# Designing a minibinder against an AlpA family regulator

The target is an AlpA family phage regulatory protein from Acinetobacter.

Target sequence: MQQYYRMYDLATTAARSSRIYTTKDGKTRIIKGRPEHKGLLPMGESTIWEKVRSGEFPKPIRLSERVTVWRQEDIQNWIESKAKARN

Starting binder: SIKKILKEHREDFEEKFKKEEKISFEAIMETKEEILVDVKDELGEEVVDEDEGYEYLNEALYHAREELKKLNPSEVFDKLEEIFLEYIKKLKQ

Co-folded model of the target and the binder:
Amino acid sequence: MQQYYRMYDLATTAARSSRIYTTKDGKTRIIKGRPEHKGLLPMGESTIWEKVRSGEFPKPIRLSERVTVWRQEDIQNWIESKAKARN
Amino acid sequence: SIKKILKEHREDFEEKFKKEEKISFEAIMETKEEILVDVKDELGEEVVDEDEGYEYLNEALYHAREELKKLNPSEVFDKLEEIFLEYIKKLKQ
């Protein structure tokens, strides 16, 4: 069975604190923080996208305008190729 | 209105970075977060899911990352505004 990963499933991101934003008319807004997330890979989103652009990471599949995924098989093959290249 | 929100953010962005030749990607992401909260307040939580908007806008900005690095503040905001208007159009379908 073919499984798919989203960027959220792949990327590891550090926690970000909430912060306060004040609008021009003086209203206070809270920019919601994001908790630490450990994805499948020890890389953040920007690193993964950079590698996609350079050809160093599998190209994603765009299932819709909002949904971009990678095949599990492509990710597994990529991981295995990096393990073998150490030799 | 959405246009008023974007206009006010452009003015603040351009004033804040008027001495900068290039804008850091982190500053662009922070500006995006602020606009998104204002858009959510304008359109309502039933229309705008902040987490989905954050992910959509992040993907669009990361896709444009190399182009954004080369742009001055006004040009950066042109691209940011384009991305936001596309996002909002999709919300209204």

Every structure and binding effect described here is a computed prediction, and none is an experimental finding.

## Helix 2 and the target's Arg19

How is binding affected by E30K? It isn't, really, in the prediction, so the starting design remains the reference against which changes are judged. Like Glu30 before it, the binder's Lys30 rests against the target's Arg19 and shares a backbone hydrogen bond with it. Neither contact requires a negative side chain, which may be why reversing the charge is tolerated.

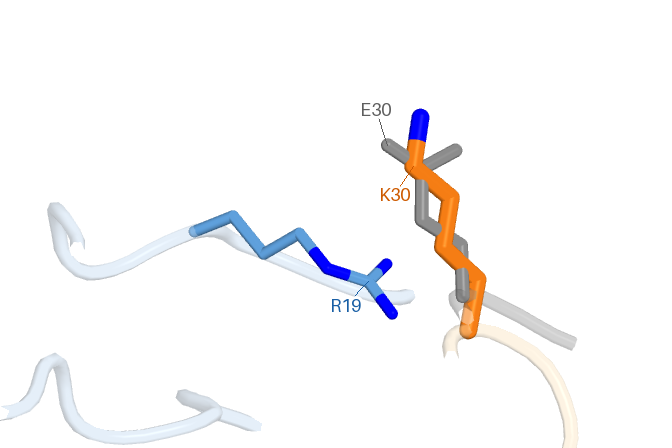
E30K beside the target's Arg19, with the old side chain in gray, the new one in orange and the target residue in blue. Dashes in these pictures mark polar contacts in a single prediction; the text follows the consensus of the predictions, so the two can differ.

## Positions 9 and 63, on helices 1 and 3

Can you explain what H9Y does to binding? It impairs predicted binding and is dropped. The binder's His9 lies against the target's Tyr21 and hydrogen-bonds to it. With tyrosine, the binder cannot be placed reliably, so there are no new contacts to inspect. Perhaps the larger ring cannot reproduce histidine's geometry.

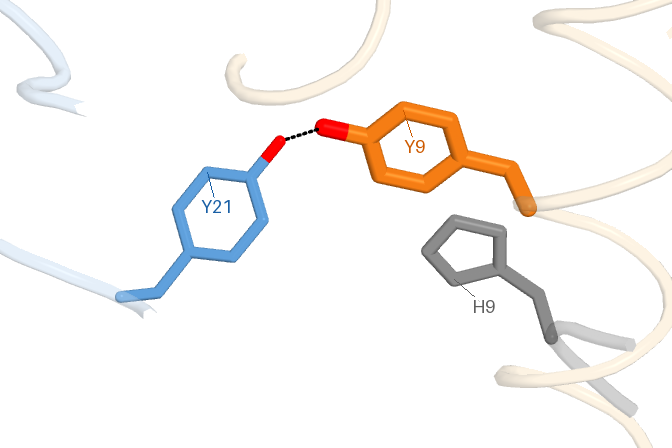
H9Y with the target's Tyr21.

What does H63D do to the strength of the complex? Nothing notable is predicted, and the reference stands. Neither His63 nor Asp63 holds a steady contact with the target here. Elsewhere, the binder's Asp51 loses its salt bridge to the target's Lys32, and its Tyr54 leaves the target's Arg34, at little apparent cost.

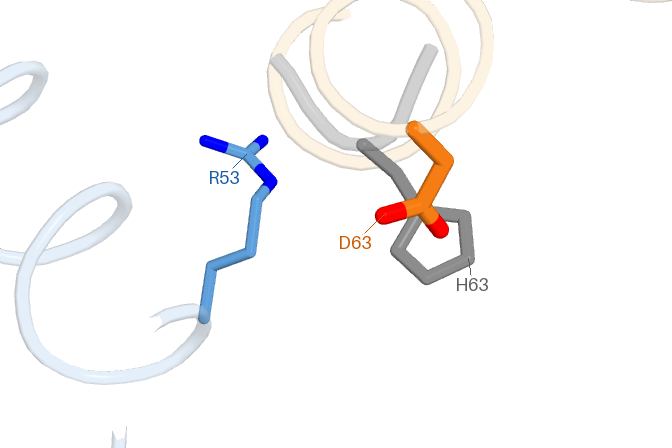
H63D with the target's Arg53.

How is binding affected by H9F? Negatively, the model says, so the binder keeps His9. Once again, no trustworthy arrangement of the complex emerges. Phenylalanine offers a ring but cannot make histidine's hydrogen bond to the target's Tyr21. Together with the tyrosine result, this suggests that being aromatic is not enough.

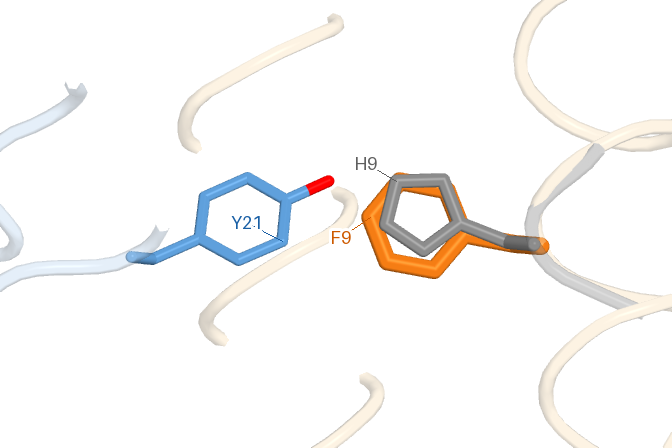
H9F with the target's Tyr21.

## The loop between helices 2 and 3

What does V48I do to binding? It greatly enhances predicted binding, and this design becomes the reference. Neither valine nor isoleucine steadily touches the target, so local contacts do not explain the gain.

Further along the binder, Glu55 gains a hydrogen bond to the backbone of the target's Tyr8, while His63 and Tyr87 settle against the target's Trp49 and Arg66, respectively. The binder's Asp38 stops leaning on the target's Tyr21, and its Asp51 loses the salt bridge to the target's Lys32. The larger loop residue may adjust how the helices sit.

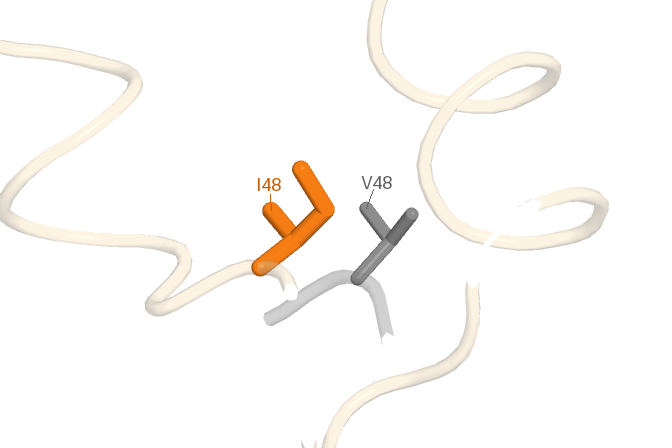
V48I, with no target residue near enough to draw.

## Helices 1 and 2 along the target's strands

What does D38V do to the strength of the complex? It weakens the modelled complex and is set aside. The binder's Asp38 hydrogen-bonds to the target's Tyr21 and forms a salt bridge with its Arg29, whereas valine merely rests against them. The binder also shifts, and its losses include the salt bridges from Glu11 and Glu55 to the target's Lys24 and Arg6. Nonpolar contact seems a poor substitute here.

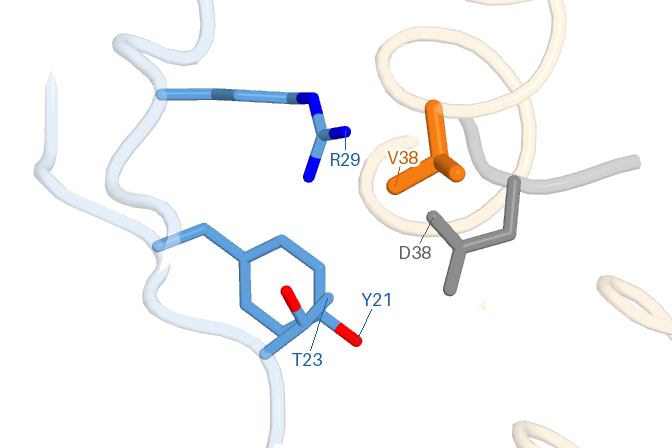
D38V among the target's Tyr21, Thr23 and Arg29.

How is binding affected by H9I? Negatively, by prediction, and the reference holds. Where histidine pressed on the target's Tyr21 and hydrogen-bonded to it, isoleucine only grazes it. The binder's Tyr54 and Tyr87 also lose contacts with the target's Arg16 and Arg66. Histidine's mix of compact shape and polarity is probably what its replacements lack.

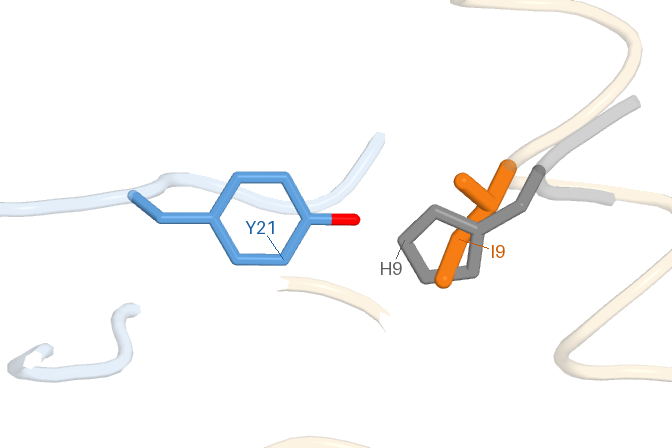
H9I with the target's Tyr21.

Can you say what E34I does to binding? It leaves computed binding about the same and is not adopted. The binder's Glu34 forms a salt bridge with the target's Arg19 and lies against its Tyr21. Isoleucine gives up the bridge, keeps Tyr21 and reaches the target's Ile31. Meanwhile, the binder's Glu30 trades its backbone hydrogen bond with Arg19 for a salt bridge, which may compensate.

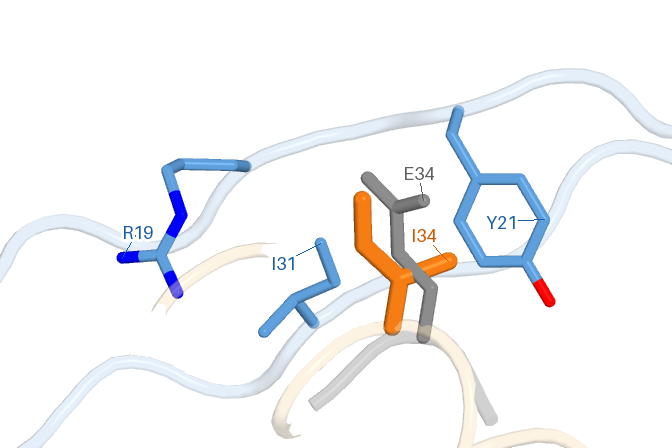
E34I among the target's Arg19, Tyr21 and Ile31.

What does E30W do to the strength of the complex? It weakens it severely in the model, so the binder retains Glu30. Tryptophan still touches the target's Arg19, but the backbone hydrogen bond disappears and the binder shifts. Although new contacts form, the binder's Glu55 loses its links to the target's Arg6 and Tyr8. Since lysine was tolerated in the starting design, bulk is a likelier culprit than lost charge.

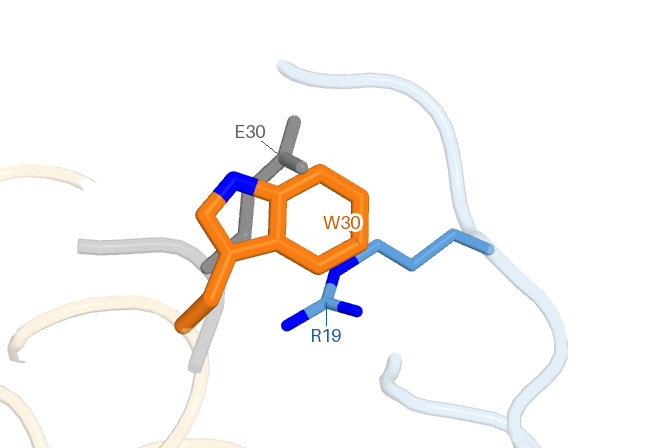
E30W with the target's Arg19.

## Positions 55 and 34, on helices 3 and 2

How is binding affected by E55N? Very negatively, according to the prediction, and the change is discarded. The binder's Glu55 forms a salt bridge with the target's Arg6 and a hydrogen bond to the backbone of its Tyr8. Asparagine yields no dependable placement of the binder. Being shorter and neutral, it plausibly lacks both the reach and the charge.

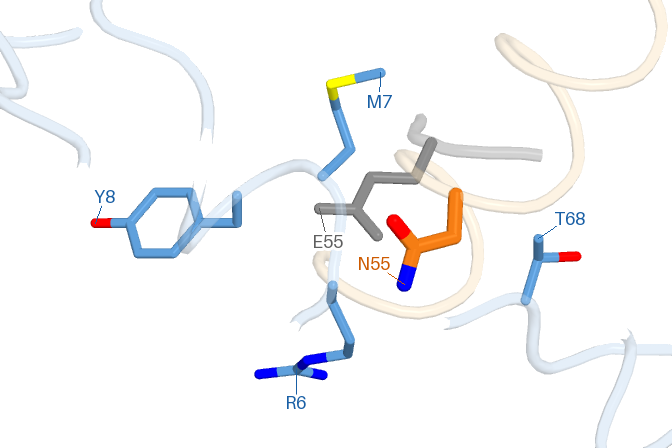
E55N among the target's Arg6, Met7, Tyr8 and Thr68.

What would you say E34W does to binding? It sharply impairs modelled binding, and the reference is unchanged. The binder's Glu34 engaged the target's Arg19 and Tyr21, but with tryptophan the complex is too uncertain to read. Isoleucine gave up the same charge without harm, so the large ring may simply not fit.

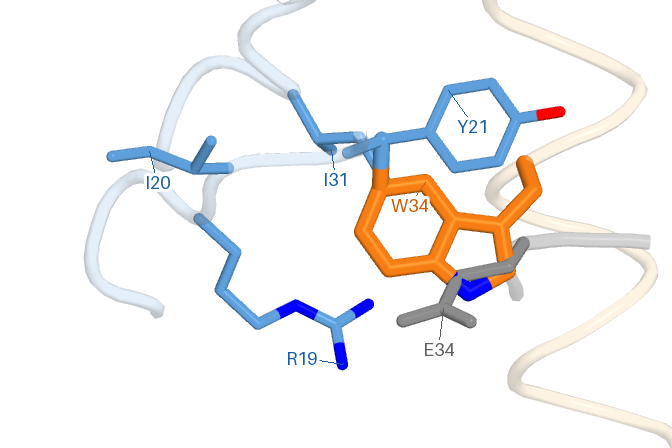
E34W among the target's Arg19, Ile20, Tyr21 and Ile31.

What does E55L do to the strength of the complex? It is predicted to weaken it greatly, so the binder keeps Glu55. No reliable bound arrangement is found. Leucine's side chain can neither pair with the target's Arg6 nor hydrogen-bond to the backbone of its Tyr8, and hydrophobic bulk apparently cannot stand in for the carboxylate.

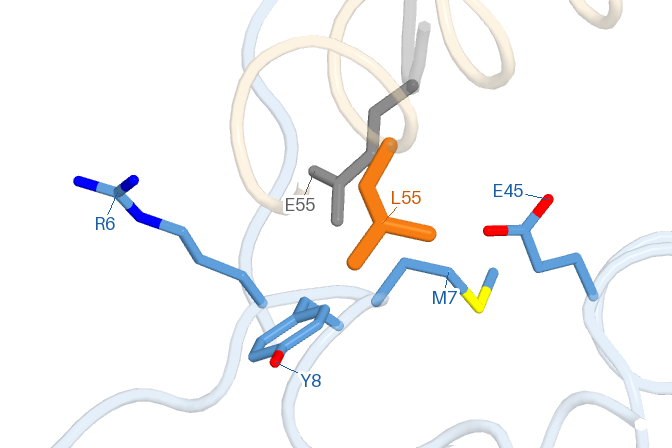
E55L among the target's Arg6, Met7, Tyr8 and Glu45.

## Helix 3 beside the target's Trp49

How is binding affected by H63N? Positively, in the model, and the change joins V48I in the reference. The binder's His63 lay against the target's Trp49, which asparagine only brushes. The binder's Asp38 regains its packing against the target's Tyr21, while its Tyr54 and Asn58 lose contacts. These exchanges do not clearly explain the improvement.

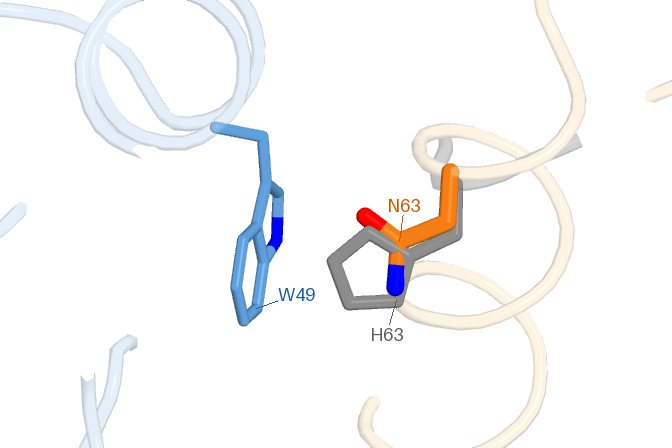
H63N with the target's Trp49.

## Helix 2 beside the target's Arg16 and Arg19

Can you explain what E33Y does to binding? It strongly impairs predicted binding and is not kept. The binder's Glu33 forms salt bridges with the target's Arg16 and Arg19 and touches its Ile31. Tyrosine lies against Arg16 and Ile31 but carries no charge. The binder's Glu30 picks up a salt bridge to Arg19, yet these arginines still seem to need an acid at position 33.

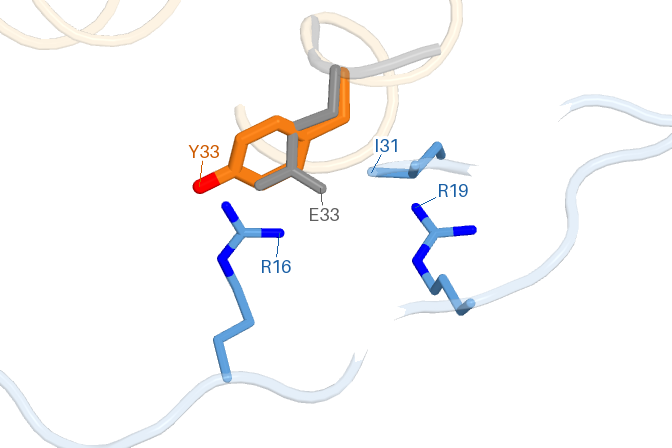
E33Y among the target's Arg16, Arg19 and Ile31.

## The early turns of helices 1 and 3

What does I2L do to the strength of the complex? Nothing notable in the computation, so the reference stays. Neither side chain at binder position 2 has a lasting contact with the target, and swapping such similar residues probably disturbs little.

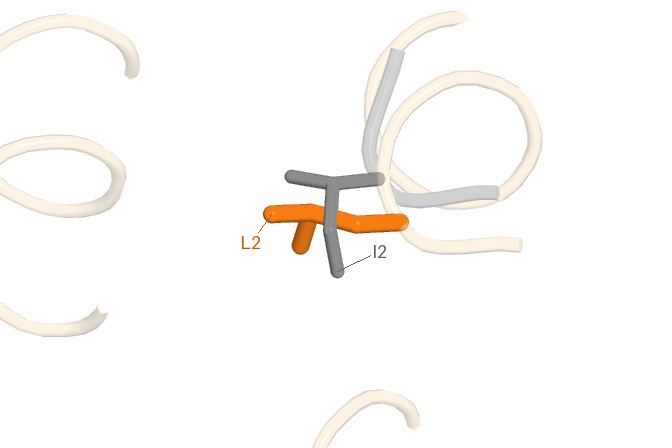
I2L, with no target residue near enough to draw.

How is binding affected by G53A? Positively, the model predicts, and the reference now includes it. Neither glycine nor alanine steadily contacts the target, but their neighbors gain: the binder's Glu52 nestles against the target's Arg66 and Val67, and its Tyr54 returns to the target's Arg34. Alanine favors helices more than glycine does, so it may steady this stretch.

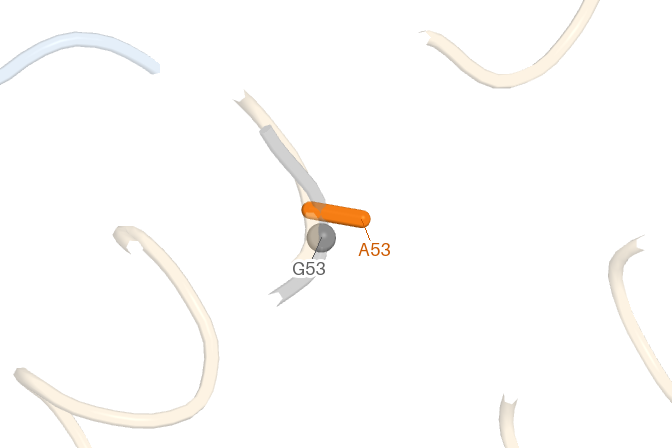
G53A, with no target residue near enough to draw.

What does E55G do to binding? It impairs computed binding, and the binder retains Glu55. Glutamate lay along the target's Arg6, paired with its charge and hydrogen-bonded to the backbone of the target's Tyr8. Glycine keeps none of this. As with asparagine and leucine, the missing carboxylate is the likely cause.

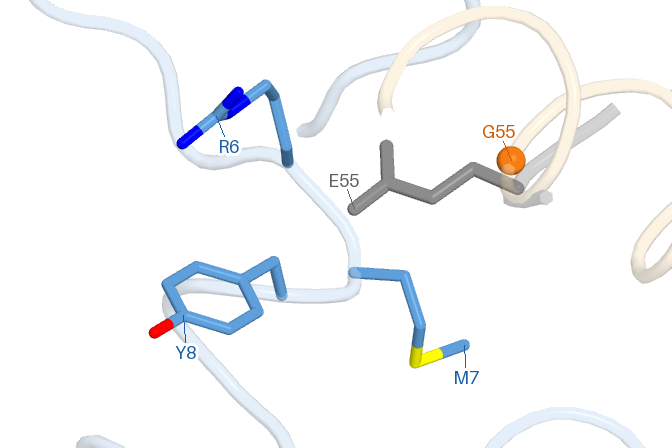
E55G among the target's Arg6, Met7 and Tyr8.

## The whole interface

The best design carries V48I, G53A and H63N, and is predicted to bind far better than the start, with a confidently modelled interface.

Final binder: SIKKILKEHREDFEEKFKKEEKISFEAIMETKEEILVDVKDELGEEVIDEDEAYEYLNEALYNAREELKKLNPSEVFDKLEEIFLEYIKKLKQ

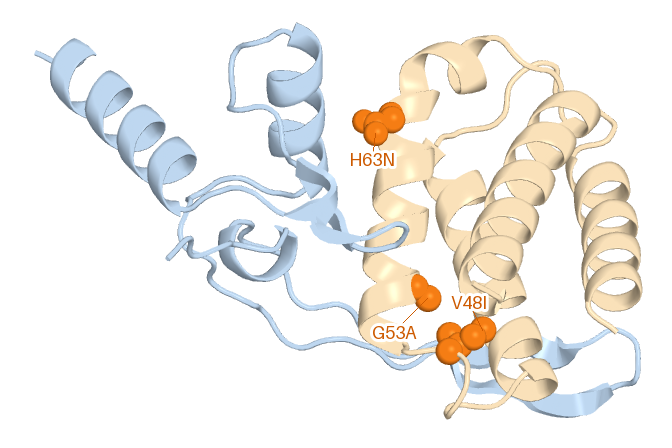
The final complex, with the target in pale blue, the binder in pale orange and the side chains that differ from the start as orange spheres.

So what does this target want? The predictions favor binder acids facing its arginines: Glu33 for Arg16 and Arg19, Asp38 for Arg29, and Glu55 for Arg6 and the nearby Tyr8 backbone. They also favor histidine at binder position 9, against the target's Tyr21. The binder's Glu59 and Tyr62 contact the target's Trp49, and helix 4 meets its Arg66, though no trial changes those residues.

Around these contacts, the predictions prefer modest adjustments to the binder: isoleucine at loop position 48, helix-forming alanine at 53 and asparagine at 63. They tolerate lysine at 30 and isoleucine at 34. They argue against tryptophan at either of those sites, against replacing His9 with tyrosine, phenylalanine or isoleucine, and against giving up the acids at 33, 38 and 55.